The target is a bacterial discoidin domain-containing protein, possibly a single domain of it.

Target sequence: MAQTTGGMPRSGFKVEVSTNGSDWTDISGAAATVAPSGGDQLTGEQNTADGSAPVVVGSNKVGARTLEVNCLYTETAGEPWKIVSNRYNGAVKTIYLRYSPAGGGQGSQRFVCARNDDTAIAVPIVNCLPPEVDAGSGDPAMFTFSVLTPKLKEETIA

Starting binder sequence: GSSEEEEEEEEKLIEYLFNAVERKLKKLKGVDKINVVVWMDYDYDEYVIYVNFKAKDPKKIKKKITKIAEKVKKEFEEYLEEQQQ

This is the structural model for those sequences.
């Protein structure tokens, strides 16, 4: 179930993005899910159902984690679609991302897209699709984006 | 410089490499969709090129993309060395 801007916020869940690593935008009010997965091969040895076959030119080709975020689609500046799609449609397709399963209060844990030395970094956005539309549905339009992070660094919120 | 200036400089280098790869890959035949992403891998102190694509013969196209991207990355690394001198 998607969380709407006008509805009650999901307790115990916070997600934030940043284009510069310092100024974080809280997108929790529009984000319905954050779904981490790990260990997927980046080498392109397996094709997806759509025939995609990624090529990676770099030293670290395994062990990366994917975060998939499902969000309410809006065309409002400062909300997730405009923030993420502006990055994804540019030459530099990276964004900072962190999330807190327990809501982000002091003492709660936060997971940060980071490199292996625990420094927060802008990570590649590997998927950002416009919403699927259904003229017969009353459900809000949703979009999904995915990032690829070397590590999810766990930290305690001060 | 400041960390903000370092981030801006890195973004310019990412954009430079992205444009160099994309320009060459736009010329490929037999590929339906190409999406290029470039980022800095601080663990290996290197820039990484990721290319997602769709093709009827993905194995053949993968070889061509890999060769192009490796060549462009090598030229980019030489460019970086010249900038440090």
């Amino acid at each position: 179930m998607a969380q709407t801007t006008g509805g009650m916020p999901r307790s115990g869940f916070k997600v934030e993005v940043s284009t510069n690593g310092s100024d974080w935008t809280d997108i929790s009010g529009a984000a319905a899910t954050v779904a981490p997965s790990g260990g997927d091969q980046l080498t392109g040895e397996q094709n997806t159902a759509d025939g995609s076959a990624p090529v990676v030119v770099g030293s670290n080709k395994v062990g990366a984690r994917t975060l998939e975020v499902n969000c309410l689609y809006t065309e409002t500046a400062g909300e997730p679609w405009k923030i993420v799609s502006n990055r994804y449609n540019g030459a530099v397709k990276t964004i900072y991302l962190r999330y807190s399963p327990a809501g982000g209060g002091q003492g709660s844990q936060r997971f940060v897209c980071a490199r292996n030395d625990d420094t927060a970094i802008a990570v590649p956005i590997v998927n950002c699709l416009p919403p699927e539309v259904d003229a017969g549905s009353g459900d809000p339009a949703m979009f999904t984006f995915s990032v690829l992070t070397p590590k999810l660094k766990e930290e305690t919120i001060a | 410089g400041s960390s903000e200036e370092e981030e801006e400089e890195e973004e310019k280098l990412i954009e430079y490499l992205f444009n160099a790869v994309e320009r060459k890959l736009k010329k490929l035949k037999g590929v339906d969709k190409i999406n290029v992403v470039v980022w800095m891998d601080y663990d290996y102190d290197e820039y990484v090129i990721y290319v997602n694509f769709k093709a009827k013969d993905p194995k053949k196209i993968k070889k061509k993309i890999t060769k192009i991207a490796e060549k462009v990355k090598k030229e980019f690394e030489e460019y970086l060395e010249e900038q440090q001198q």

All structures and binding outcomes described here come from prediction rather than measurement.

The first variant combines the binder mutations I49Y and T66W, and the prediction is reduced binding. I49, on the binder's second strand, shares a backbone hydrogen bond with target V57, while T66, on the second helix, grazes target V55 and V57. The variant cannot be placed reliably on the target. Two large rings may crowd this region, but their effects cannot be separated. The starting sequence remains the working design.

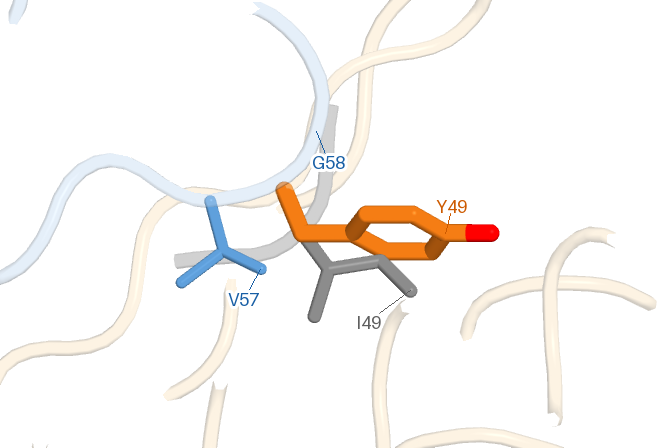
Binder mutation I49Y near target V57 and G58, with the old side chain in gray, the new one in orange and target residues in blue. Throughout, dashed lines are the polar contacts of just the one model drawn; the discussion ignores those that don't recur across predictions.

Should N52L and K54R be adopted, the target is expected to be held more weakly. On the second strand, binder N52 hydrogen-bonds to target S52, and binder K54 rests against target D50. Leucine has no side-chain group for such a bond, which may matter, but the mutations come together and the variant's pose is uncertain. Neither is kept.

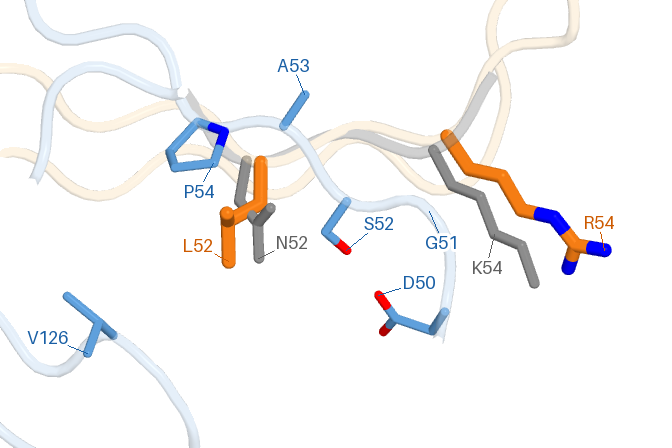
N52L and K54R laid onto the earlier design's pose, near target D50, S52 and P54.

For the F53I variant, predicted binding deteriorates. Binder F53 lies against target A53, and their backbones share a hydrogen bond. Isoleucine yields no dependable complex, perhaps because its branched side chain substitutes poorly for a flat ring. F53 stays.

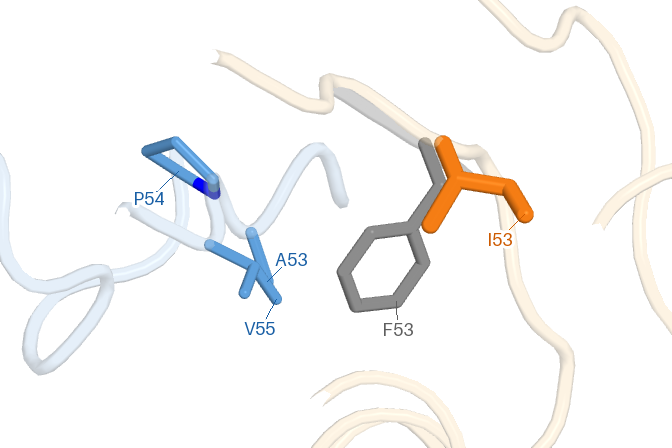
F53I laid onto the earlier design's pose, near target A53, P54 and V55.

Next comes Y42H, and the prediction is essentially unchanged binding. Either ring in this binder loop only brushes target R115, which may explain the tolerance. Elsewhere, binder A69 gains contact with target V57, without evident benefit. The mutation is not retained.

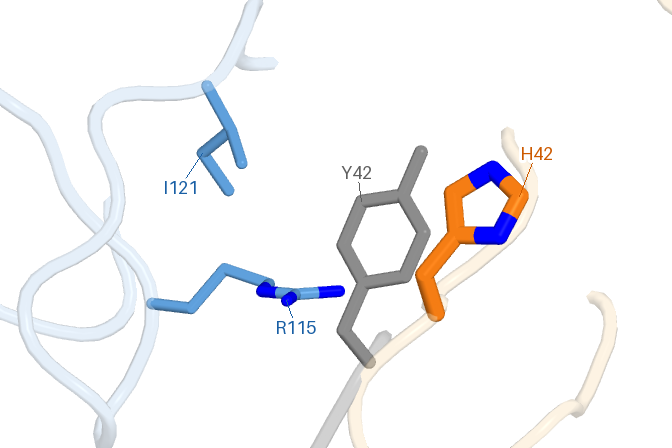
Y42H beside target R115 and I121.

Should Y50L be adopted, the target is predicted to be held far more tightly. On the second strand, binder Y50 lies against target P54 and V126. Leucine keeps both contacts and adds target V56, suggesting that a smaller aliphatic side chain fits this nonpolar patch better.

The rest of the interface also adjusts. Binder E7 gains a hydrogen bond to target Y96, binder N35 settles against target Y88, and the backbone of binder V36 hydrogen-bonds to target K93. Binder Y44 and V48 lose their respective contacts with target N60 and G58, and binder E46 loses its bond to the side chain of target S59. Y50L enters the working design.

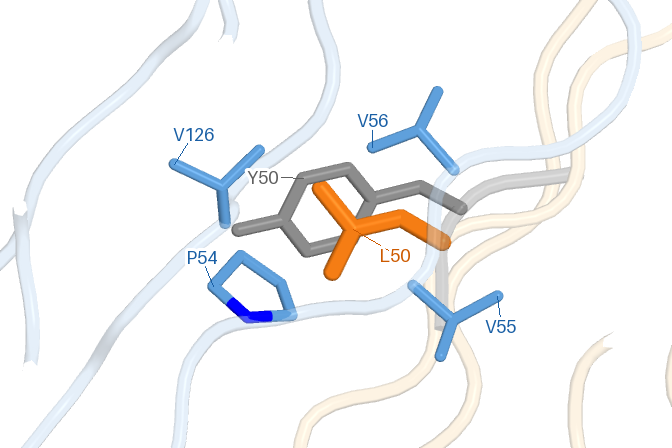
Y50L among target P54, V55, V56 and V126.

For the variant with S2L and E7I, predicted binding improves. Binder S2, in a loop, has no lasting partner, whereas leucine reaches target T119. On the first helix, isoleucine gives up the hydrogen bond from E7 to target Y96 and only skims target N20 and Y96. Binder E11 gains a salt bridge with target R87, while binder L50 loses contact with target V126. The new packing and charge pairing may outweigh the losses, though neither mutation can be credited alone. Both are carried forward.

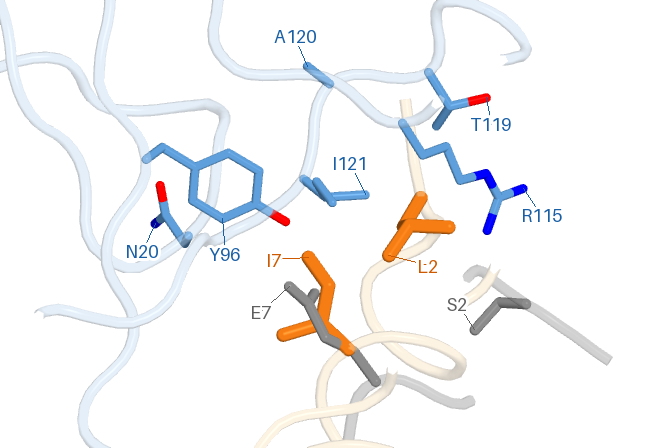
S2L and E7I, with target N20, Y96 and T119 among the surrounding residues.

Consider E11I together with D43Y. The prediction is greatly reduced binding. Binder E11, on the first helix, pairs with target R87 and leans on target V92, while binder D43, in a loop, touches and hydrogen-bonds to target N116. The variant has no trustworthy pose. Removing both carboxylates plausibly breaks these polar links, but either change could be responsible. Both are discarded.

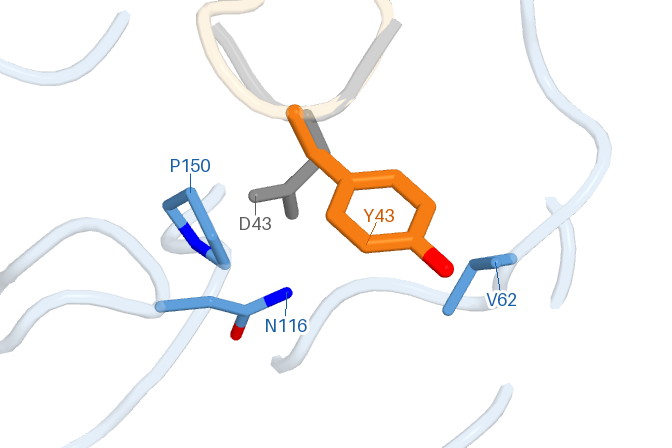
D43Y laid onto the earlier design's pose, near target V62, N116 and P150.

Should F18Y be adopted, the target is expected to be held about equally tightly. Binder F18, on the first helix, contacts target A91. Tyrosine preserves this and also reaches target K93, while binder E46 loses its hydrogen bond to the backbone of target S59. Gain and loss may cancel, and the working design keeps F18.

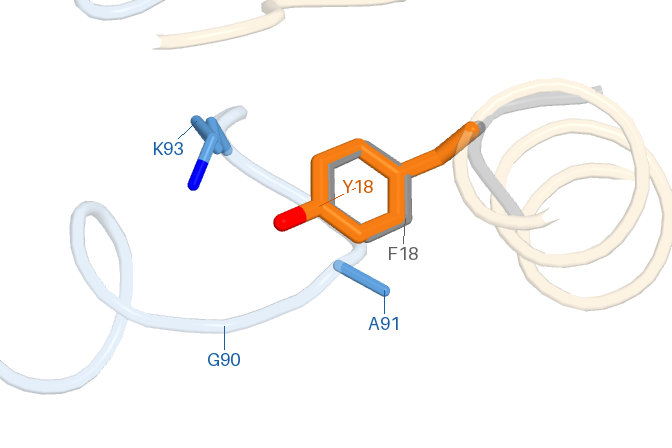
F18Y beside target G90, A91 and K93.

For the variant with I49Y and E70L, modelled binding deteriorates. Tyrosine keeps the backbone hydrogen bond to target V57 and adds packing against it. On the second helix, leucine touches that same valine, as glutamate does. Binder F18 gains contact with target K93, and binder L50 trades target V56 for V126. These contacts do not clearly explain the decline, and the pair is dropped.

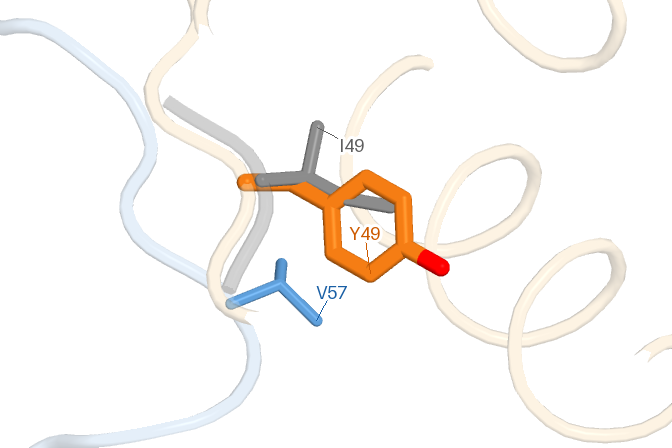
I49Y beside target V57.

With E46W and I65L, the prediction is a large loss of binding. Binder E46, on the second strand, lies against target G58 and S59 and hydrogen-bonds to the latter's backbone. Binder I65, on the second helix, covers target V55. No reliable complex emerges for the variant. Tryptophan may be too bulky, or leucine the wrong shape, and neither is kept.

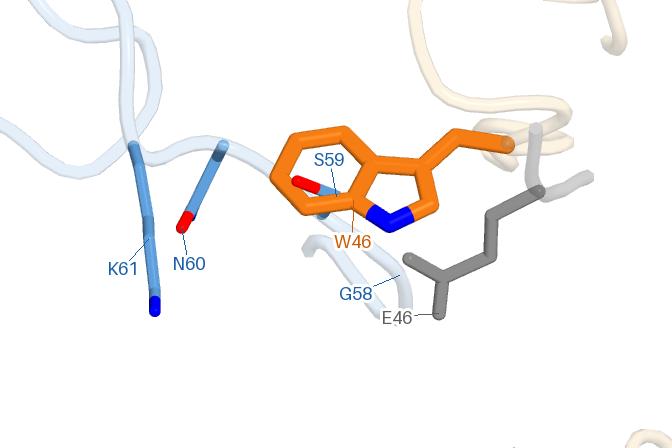
E46W laid onto the earlier design's pose, near target G58, S59, N60 and K61.

Should V38T be adopted, the target is predicted to be held more weakly. Binder V38, on the first strand, has only marginal contact with target T94, and threonine only marginal contact with target A91, which explains little. Replacing a methyl with a hydroxyl might disturb the binder's own nonpolar packing. Valine stays.

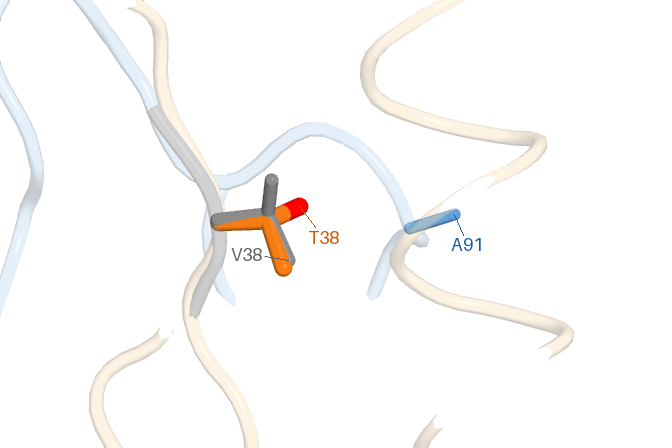
V38T near target A91.

For the V21A variant, predicted binding persists nearly unchanged. Neither side chain at this first-helix position engages the target steadily, consistent with the neutral result. Binder F18 gains contact with target K93, while binder E46 loses its packing and hydrogen bond with target S59. The mutation is not carried forward.

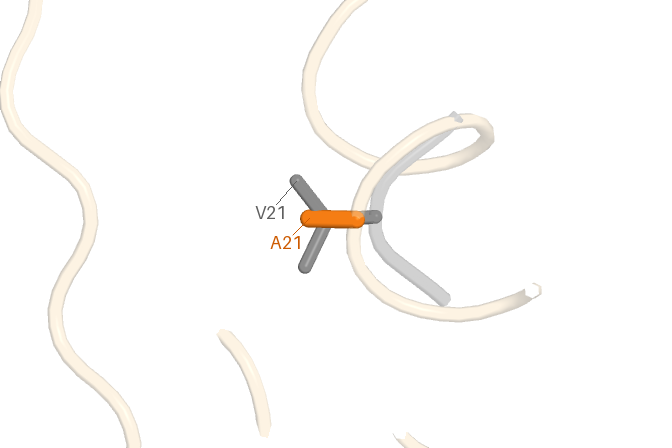
V21A, with no target residue close enough to be drawn.

Turning to E46D, the prediction is little change in binding. The shorter aspartate gives up contact with target G58, but still touches target S59, keeps the hydrogen bond to its backbone and adds one to its side chain. Either carboxylate appears to serve here, and the working design retains E46.

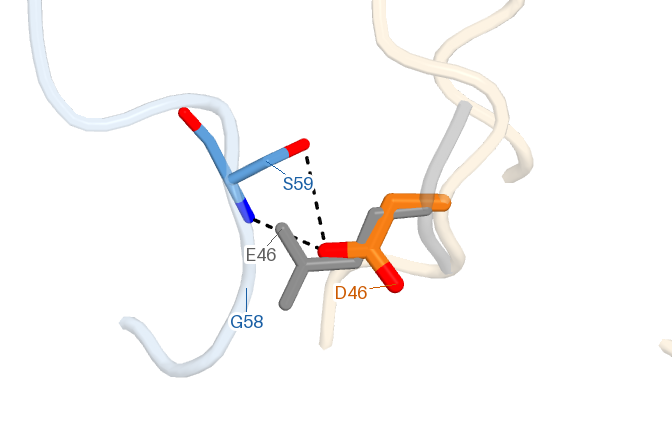
E46D beside target G58 and S59.

Should F53H be adopted, the target is expected to be held more tightly. In the current working design, binder F53 only grazes target S52, A53 and V55. Histidine does likewise and also brushes target G51, so the contacts offer no clear explanation. Given the earlier result with isoleucine, a flat ring may be useful here, and a smaller, more polar one may better suit the edge of this target loop. F53H joins the working design.

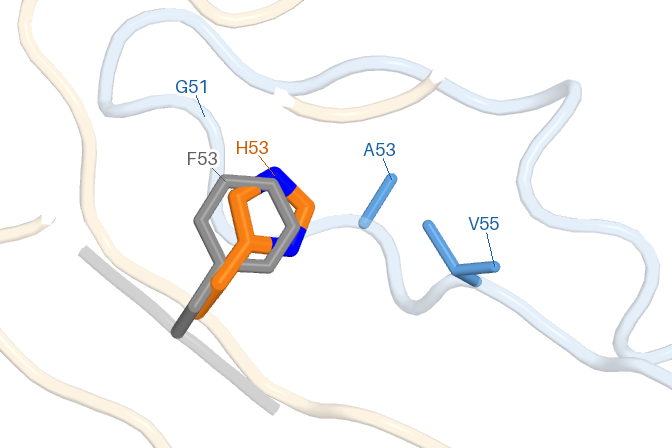
F53H near target G51, A53 and V55.

For the V36I variant, predicted binding deteriorates sharply. Binder V36, on the first strand, lightly touches target K93, whereas isoleucine has no stable target contact. The pose shifts, and binder W39 loses its packing against target L148. The added bulk may act indirectly, by changing how the strand sits. V36 is retained.

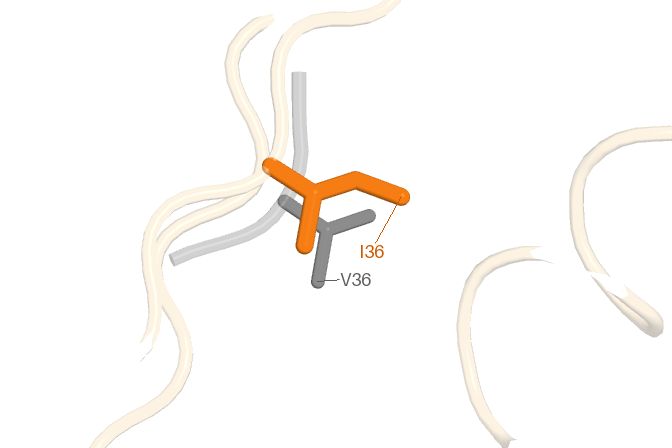
V36I, with the old binder laid onto the new pose and no target residue close enough to be drawn.

With L50F, the prediction is greatly reduced binding. Binder L50 now contacts target P54, V56 and V126. Phenylalanine keeps these and adds target L42, while binder H53 gains a hydrogen bond to the backbone of target A53. More contacts therefore need not mean a better fit. Since tyrosine also fares much worse than leucine, this patch probably accommodates an aromatic ring poorly. Leucine stays.

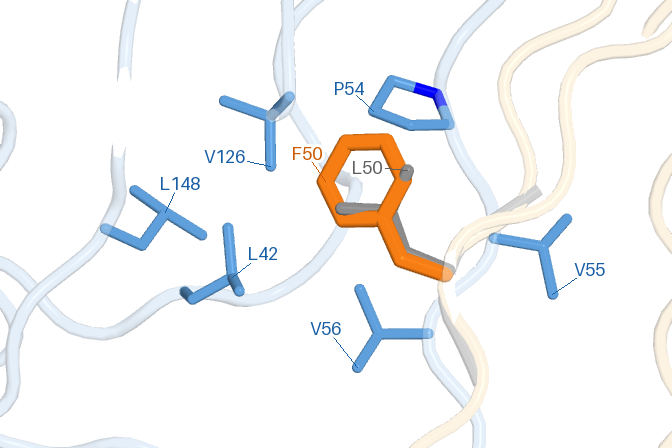
L50F among target L42, P54, V56, V126 and L148.

Should I49L be adopted, the target is predicted to be held far more weakly. Binder I49 pairs its backbone with target V57, and with leucine the complex can no longer be modelled reliably. The side chains are isomers, so shape is the likely cause: isoleucine branches at the beta carbon, which favors an extended strand. Both variants containing I49Y fit this reading, although each carries another mutation. I49 is kept.

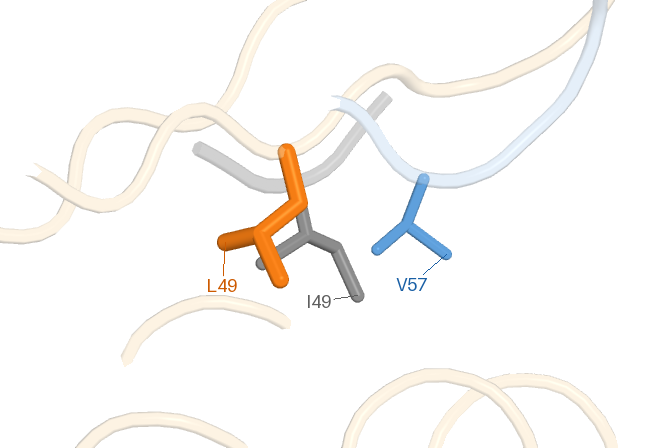
I49L beside target V57.

The best design overall carries S2L, E7I, Y50L and F53H. It is predicted to bind far better than the starting design, and its interface is modelled with confidence.

Final binder sequence: GLSEEEIEEEEKLIEYLFNAVERKLKKLKGVDKINVVVWMDYDYDEYVILVNHKAKDPKKIKKKITKIAEKVKKEFEEYLEEQQQ

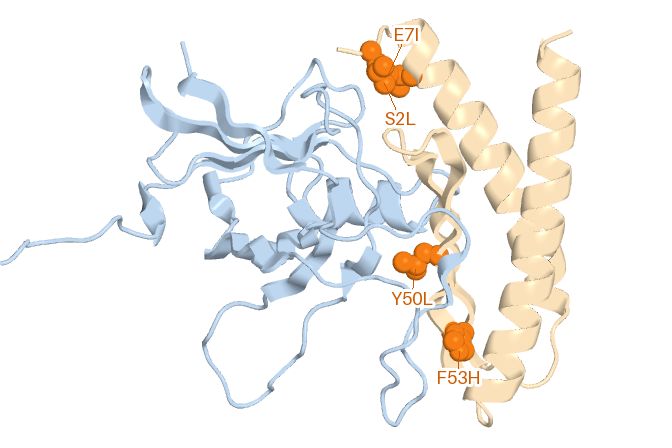
The final complex, with the target in pale blue, the binder in pale orange and the side chains that differ from the start as orange spheres.

Against this target, the predictions favor a binder that pairs strand to strand, with the backbones of binder I49 and V51 bonded to target V57 and V55. Position 49 does best with isoleucine, position 50 with leucine against target P54, V56 and V126, and position 53 with histidine's small polar ring. The binder's second helix covers the same target strand, placing K62 and I65 on target V55, and A69 and E70 on target V57.

Around this center, the favored design uses acidic side chains: binder E11 for target R87, binder D43 for target N116, and either glutamate or aspartate at binder position 46 for target S59. Nonpolar packing comes from binder I14 on target V92, binder F18 on target A91 and K93, and binder W39 on target P124 and L148. Binder L2 and I7 are favored as a pair.

In the binder, the predictions argue against tyrosine or phenylalanine at 50, leucine at 49, isoleucine at 53, and enlarging V36 or making V38 polar. With less certainty, because the evidence comes from paired mutations, they also discourage bulky rings at 46, 49 or 66 and removal of the polar contacts at 11, 43 and 52.